Student: A glutamate on a loop of the target reaches into this nanobody's CDR1. The target is the phenylacetic acid degradation protein PaaD from Actinomycetota.

Target sequence: MTRTPEDVSAAMHARDDVAHVLGIEIGDVAVDEATVRMTVTKAMTNGLDVCHGGLIFTLADTAMAHASNSNDARSFSTTASIEWVQAATVGDELVATCRATARRGRNTVYDIEVRRGTDEVLIALLRGQTLTVGGAVAI

Starting nanobody: QLQLVESGGGLVQAGGSMRLSCAASGSISLFRMGWHRQAPGKQRELVAAIYRSSTEYDDSVKGRFTISRDNTKNTVYLQMNSLKVEDTAVYYCAREFSRVSTKGDYWGQGTQVTVSS

Here is the predicted structure of the unmutated complex.
């Protein structure tokens, strides 16, 4: 029996230690869609006092993981390309929104936008691709 | 910090109408927004919520209340028609992130709505 997107997402999040360390929260999820958020803390800053680009990538990747596994068919990221458009600073609430844009066979392409919640300023854009390998999500 | 300020409450006769407004100090377009109410001695309860174009309503207000938003003004509205004495409560605007959680992360101070018979 295939679980709902919400049930799959909850199971994945419950065991995602990285998300808990970073304070990533999972918002609404549906088949091929997910929204997640993270507030930038001091511990996330790099040597230029802005949010580490890798953590912005991690937030966007988390949105893709929830979107791509939402139909309870195990999927893994294969490629990603990110454009860091604007720096984020301590206190910024970052919202990553993921949606599928194309599918061919077991390959699905996602677009993820990372925006600052207070003013919707674009922080980053990620395009990623996943491969569905079959079987239910093992969590 | 996001600030939410409700307005439009007051005294209204049963059967009447009232429109509540919630002005946000920043963008709300990426978030689920909700109206909640708390009657004396009762727990706060969700009345209506809006996320993008999707709306949800408590059964007790369906057909009588309409939630809407104007993202260019960062404002959420609750149009309340055919008001009943049972609708008397303090109404709160909240920003929410997840539809599986009824816990808002920013709340207004509330506006009193009193429906007289």
């Amino acid at each position: 029996m295939t679980r709902t997107p919400e049930d799959v997402s909850a199971a994945m999040h419950a065991r995602d230690d990285v998300a808990h360390v970073l304070g990533i929260e999972i918002g609404d999820v549906a088949v091929d869609e997910a929204t997640v958020r993270m507030t930038v803390t001091k511990a996330m800053t790099n040597g230029l006092d802005v949010c580490h680009g890798g953590l912005i990538f991690t937030l966007a990747d988390t949105a893709m993981a929830h979107a791509s596994n939402s139909n309870d068919a195990r999927s893994f990221s294969t490629t990603a390309s990110i454009e860091w458009v604007q720096a984020a600073t301590v206190g910024d609430e970052l919202v990553a929104t993921c949606r599928a844009t194309a599918r061919r066979g077991r390959n699905t392409v996602y677009d993820i936008e990372v925006r600052r919640g207070t003013d919707e300023v674009l922080i980053a854009l990620l395009r990623g691709q996943t491969l569905t390998v079959g079987g239910a999500v093992a969590i | 910090q996001l600030q939410l300020v409700e307005s439009g409450g007051g005294l209204v006769q049963a059967g009447g109408s009232m429109r509540l407004s919630c002005a946000a100090s920043g963008s709300i377009s990426l978030f689920r927004m909700g109206w909640h109410r708390q009657a004396p001695g009762k727990q706060r309860e969700l009345v209506a919520a809006i996320y993008r174009s999707s709306t949800e309503y408590d059964d007790s207000v369906k057909g009588r209340f309409t939630i809407s938003r104007d993202n260019t003004k960062n404002t959420v509205y609750l149009q309340m028609n055919s008001l009943k004495v049972e609708d008397t409560a303090v109404y709160y605007c909240a920003r929410e992130f997840s539809r599986v959680s009824t816990k808002g992360d920013y709340w207004g101070q509330g506006t009193q709505v009193t429906v007289s018979s």

What surrounds that glutamate?

Tutor: It is Glu120, numbering sequentially along each chain rather than by an antibody scheme. Binder Ser27 and Ser29 hydrogen-bond to it, while binder Leu30 and Phe31 cover target Val95. In CDR3, Phe97 lies across the target's strands, and Arg95, Arg99 and Asp105 form salt bridges with target Glu93, Glu6 and Arg37, respectively. All structures and shifts in binding here are computed, not measured.

Student: Is it correct to say that p.Ser29His in CDR1 outperforms the starting design?

Tutor: No, it is predicted to bind far worse. Serine hydrogen-bonds to target Glu120, whereas the histidine design has no reliable placement on the target. A ring may be a poor substitute for that small hydroxyl.

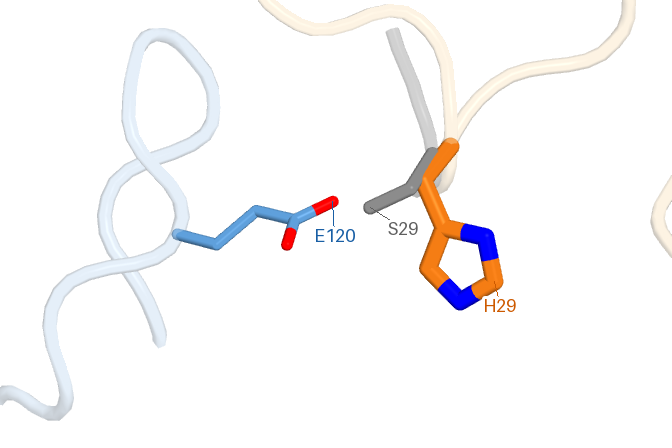
The p.Ser29His change beside target Glu120, with the old side chain gray, the new one orange and the target blue. Each close-up shows one of several predicted models, with close polar atoms joined by dashes; some don't hold up in repeat predictions, and the text doesn't count them.

Student: I'm tempted to drop p.Arg32Asn in CDR1. Would I miss a better binder?

Tutor: Yes, keep it; predicted binding improves. Arginine has no stable partner, while the shorter asparagine hydrogen-bonds to target Asp28, probably suiting the distance better. Binder Arg52 also gains a salt bridge with target Glu33, although binder Tyr51 leaves Asp28. This becomes the best design so far.

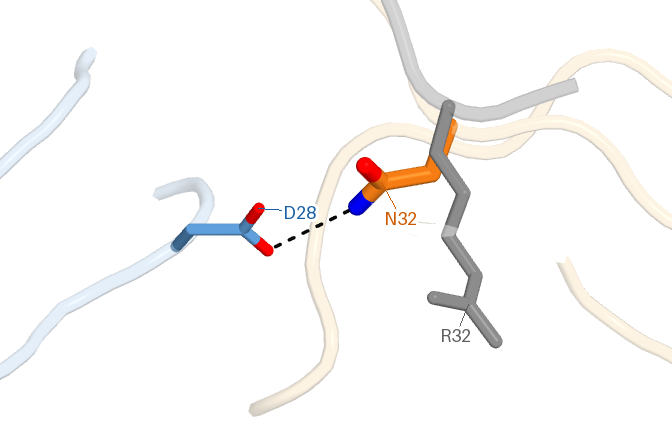
The p.Arg32Asn change with target Asp28.

Student: So if I add p.Ser27Thr in CDR1, does binding go down?

Tutor: Yes, it is predicted to drop. Threonine preserves the main-chain hydrogen bond with target Thr118 and still touches target Glu120, but loses serine's hydrogen bond to that glutamate. The extra methyl may make the hydroxyl harder to position.

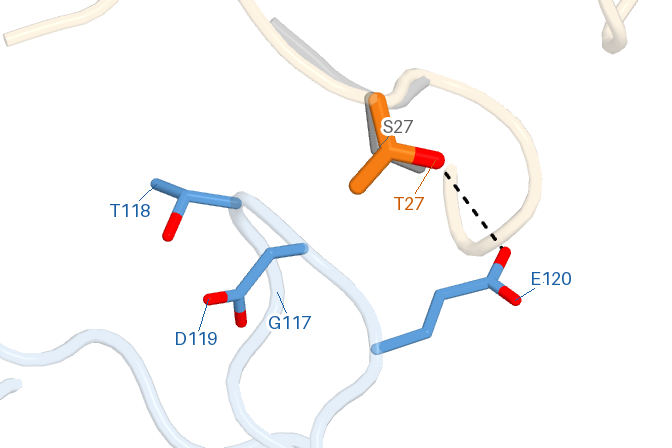
The p.Ser27Thr change by the target loop from Gly117 to Glu120.

Student: Does p.Phe97Asp in CDR3 outperform the best design so far?

Tutor: No, its computed binding is far weaker. Phenylalanine covers target Glu25, Ile26, Gly27, Thr35, Val36 and Arg37, and with aspartate no convincing complex emerges. A short, charged group presumably cannot replace a broad ring on this strand surface.

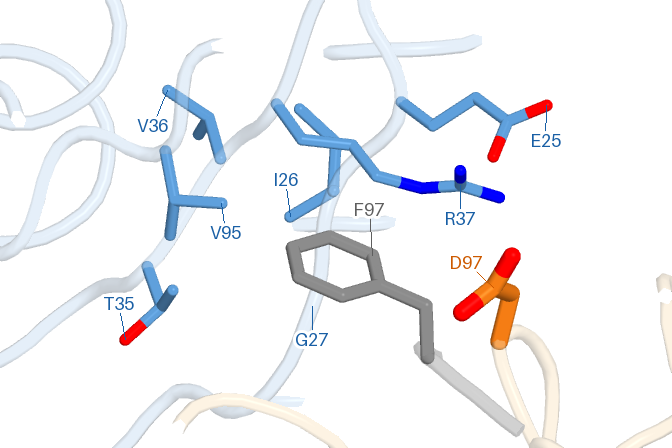
The p.Phe97Asp design laid onto the earlier pose, with target residues including Ile26, Gly27, Val36 and Arg37.

Student: Would skipping p.Phe31Asn in CDR1 mean missing a better binder?

Tutor: No, skip it; predicted binding falls sharply. The ring rests against target Glu93, Val95 and Gly117, and the asparagine design finds no dependable fit. That suggests this patch needs nonpolar cover.

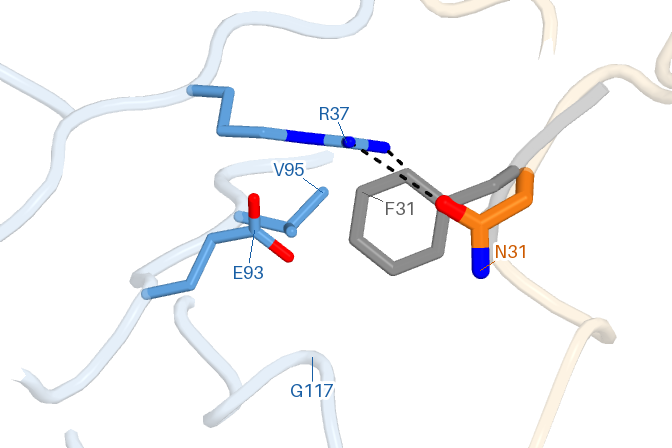
The p.Phe31Asn change among target Arg37, Glu93, Val95 and Gly117.

Student: If I introduce p.Asn32Tyr with p.Arg52Lys in CDR2, does binding go down?

Tutor: Yes, it drops in the prediction. Tyrosine keeps a hydrogen bond to target Asp28 and leans against it, but lysine loses arginine's salt bridge to target Glu33 and hydrogen bond to target Thr35. Packing shifts elsewhere too. The lost arginine contacts are a plausible cause, though neither change is isolated.

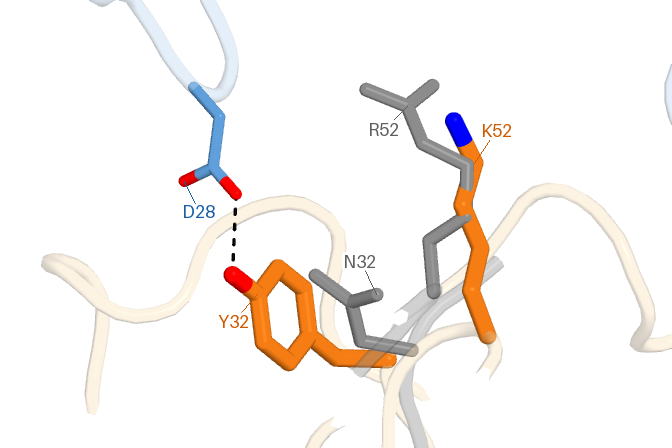
The p.Asn32Tyr and p.Arg52Lys changes with target Asp28, the old binder laid onto the new pose.

Student: Is it fair to say that p.Ser27Thr with p.Ser98Val in CDR3 beats the best design so far?

Tutor: No, predicted binding is on par. Here binder Thr27 hydrogen-bonds to target Glu120 but loses the main-chain bond with target Thr118. Binder Val98 trades serine's hydrogen bond to the target Ile26 backbone for contact with target Glu25. Since threonine alone does worse, valine may compensate, but neither is carried forward.

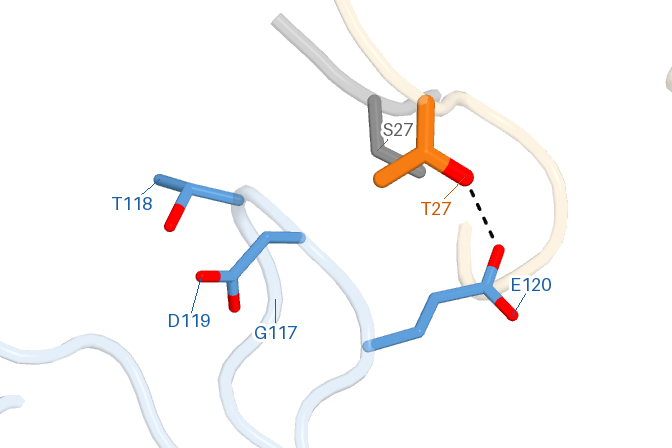
The p.Ser27Thr change of this pair, with target Gly117, Thr118, Asp119 and Glu120.

Student: I'm tempted to leave out p.Arg99Lys in CDR3. Would I lose a better binder?

Tutor: Yes, it is expected to bind better. In the best design so far, Arg99 only grazes target Glu6 and Asp28, without the salt bridge seen at the start. Lysine settles against Asp28 and makes a backbone hydrogen bond to it, perhaps because its slimmer tip fits more easily. Lys99 is carried forward with Asn32.

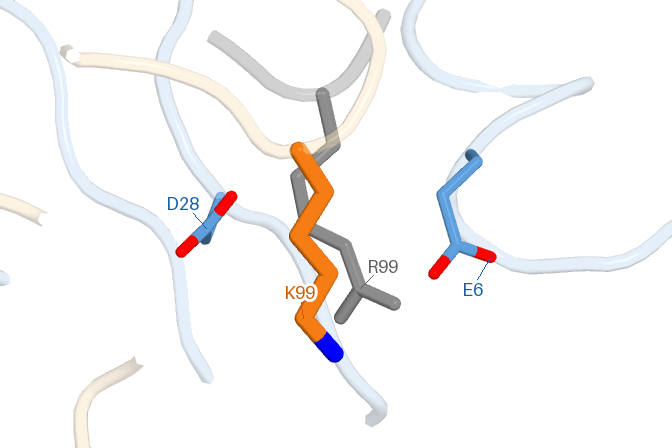
The p.Arg99Lys change with target Glu6 and Asp28.

Student: So if I introduce p.Leu30Tyr in CDR1, does binding fall?

Tutor: Yes, steeply, by the prediction. Leucine nestles against target Val95 and Glu120, while the tyrosine design cannot be placed with confidence. Its long, rigid ring may not fit that space.

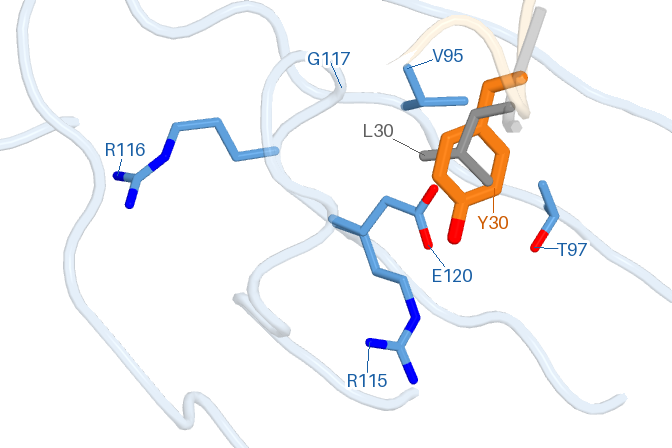
The p.Leu30Tyr change near target Val95, Arg115, Arg116 and Glu120.

Student: Does p.Ser29Phe outperform the best design so far?

Tutor: No, it is modelled to bind worse. Phenylalanine touches target Glu120 but cannot supply serine's hydrogen bond, and binder Leu30 loses contact with that glutamate. Together with the histidine result, this suggests a preference for a small hydrogen-bond donor.

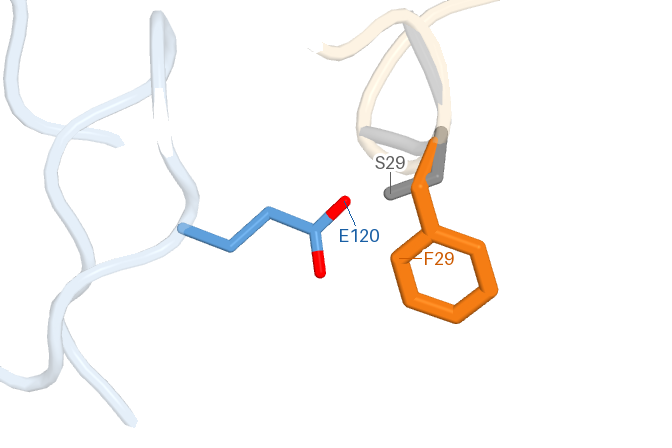
The p.Ser29Phe change beside target Glu120.

Student: Would discarding p.Phe31Ser cost me a better binder?

Tutor: No, predicted binding declines greatly. Without the ring against target Glu93, Val95 and Gly117, there is again no trustworthy arrangement. Serine, like asparagine, is probably too small and polar.

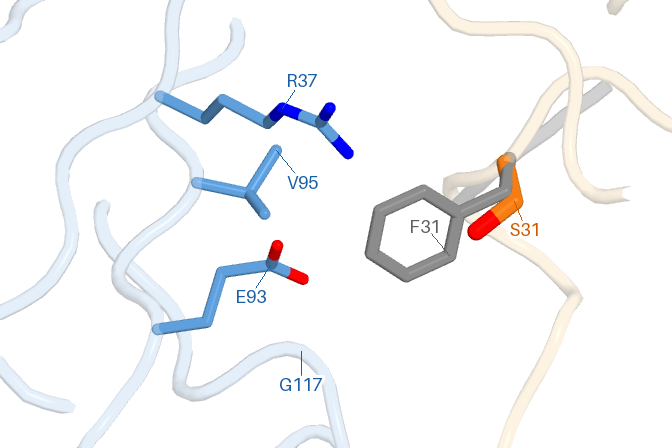
The p.Phe31Ser change among target Arg37, Glu93, Val95 and Gly117.

Student: If I combine p.Leu30Ala and p.Phe31His, does binding go down?

Tutor: Yes, a large drop is predicted. Both original side chains cover target Val95, and the new design has no well-defined bound position. Alanine removes bulk and histidine adds polarity, so either or both could be responsible.

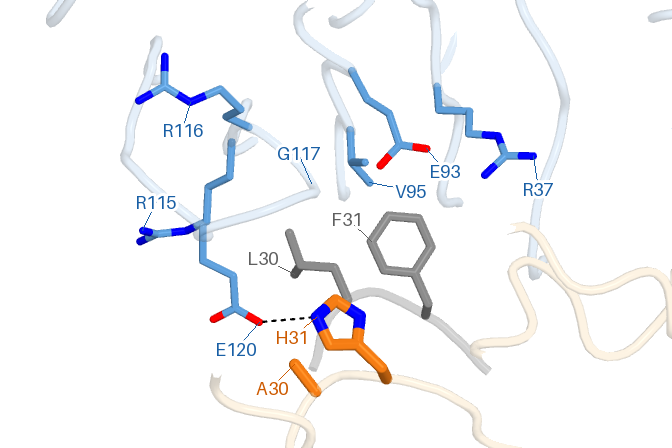
The p.Leu30Ala and p.Phe31His changes near target Glu93, Val95, Gly117 and Glu120.

Student: Can I say that p.Ser27Leu improves on the best design so far?

Tutor: No, it is computed to bind far worse. Leucine retains the main-chain bond with target Thr118 and touches more of the loop, including Asp119, but gives up the hydrogen bond to Glu120. Nonpolar contact seems a poor exchange beside these acidic residues.

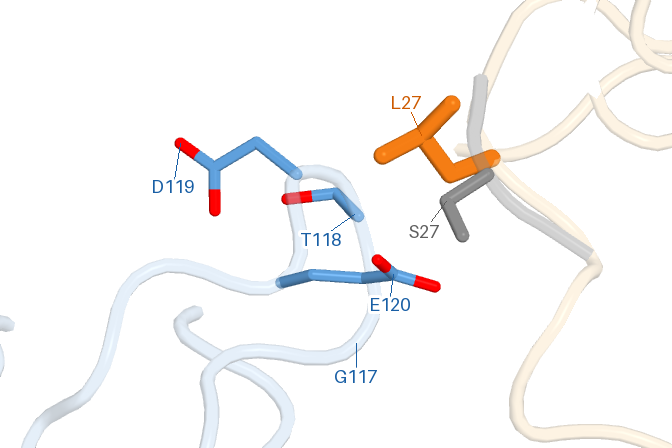
The p.Ser27Leu change by target Gly117, Thr118, Asp119 and Glu120.

Student: I'm tempted to drop the design pairing p.Leu30Ile with p.Arg95Phe in CDR3. Would I miss an improvement?

Tutor: No, drop it; expected binding is far weaker, and how it would sit is uncertain. Isoleucine alters the shape offered to target Val95 and Glu120. Phenylalanine removes a like charge near target Arg37, but also the salt bridge with target Glu93. Their effects cannot be separated here.

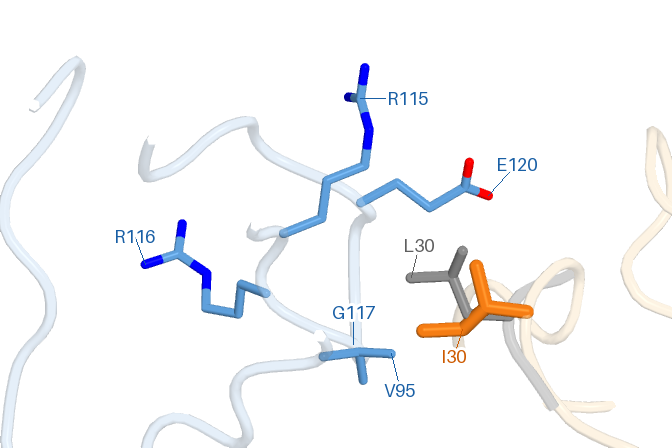
The p.Leu30Ile change near target Val95 and Glu120, with the design laid onto the earlier pose.

Student: So if I introduce p.Gly26His in CDR1 with p.Phe97Trp, does binding go down?

Tutor: No, predicted binding rises greatly. Histidine rests against target Thr118, which glycine hardly reaches. Tryptophan keeps phenylalanine's contacts with target Ile26, Gly27, Thr35, Val36, Arg37 and Val95, and adds a hydrogen bond to the Ile26 backbone, plausibly through its ring NH. Binder Ser29 also sits more snugly against target Glu120. Neither change can take sole credit, and both enter the best design so far.

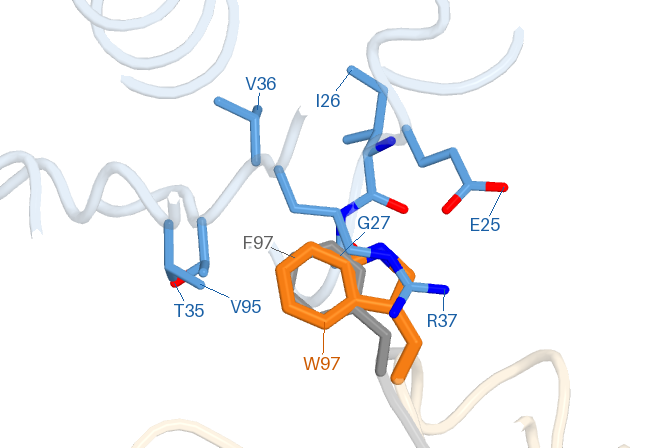
The p.Phe97Trp change with target residues including Ile26, Gly27, Thr35, Arg37 and Val95.

Student: Is it correct that p.Asp105Trp in CDR3 outperforms that design?

Tutor: No, it is predicted to underperform by a wide margin. Aspartate forms a salt bridge with target Arg37, despite lying near target Glu93, while tryptophan finds no lasting contact. Binder Lys99 also leaves target Asp28, and binder Ser98 leaves target Gly27. New bonds from binder Trp97 and Lys103 to target Glu25 apparently cannot compensate.

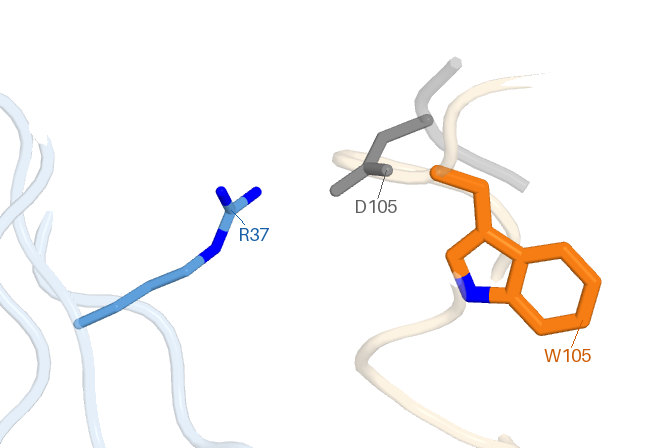
The p.Asp105Trp change beside target Arg37.

Student: Which design comes out best overall?

Tutor: The one carrying p.Gly26His, p.Arg32Asn, p.Phe97Trp and p.Arg99Lys. It is predicted to bind far better than the start, with a confidently modelled interface.

Final sequence: QLQLVESGGGLVQAGGSMRLSCAASHSISLFNMGWHRQAPGKQRELVAAIYRSSTEYDDSVKGRFTISRDNTKNTVYLQMNSLKVEDTAVYYCAREWSKVSTKGDYWGQGTQVTVSS

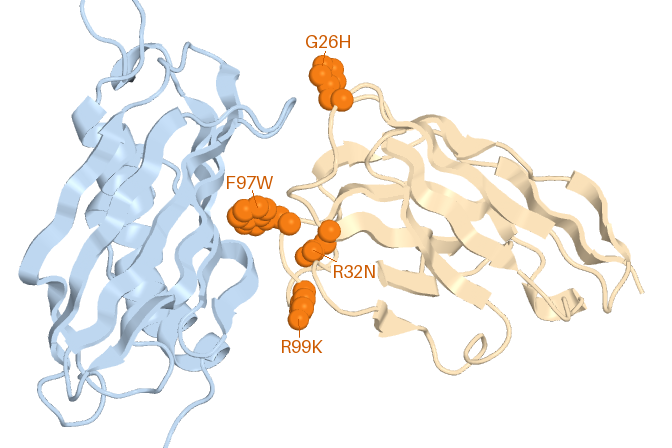
The whole final complex, with the target pale blue, the binder pale orange and side chains that differ from the start as orange spheres.

Student: What does this target want from a binder?

Tutor: The predictions favor nonpolar cover on its strands, bordered by well-placed polar groups. On the binder, that means a large aromatic at 97, with leucine at 30 and phenylalanine at 31 over target Val95. Tryptophan at 97 does best, though it appears only alongside histidine at 26.

Around that patch, they favor small serines at 27 and 29 to hydrogen-bond with target Glu120, asparagine at 32 and lysine at 99 to meet target Asp28, and aspartate at 105 opposite target Arg37. Binder Arg52 and Arg95 look worth retaining, although neither is changed alone.

They disfavor small polar replacements at 31 or 97, tyrosine at 30, and bulk that displaces the polar bonds at 27, 29 or 105.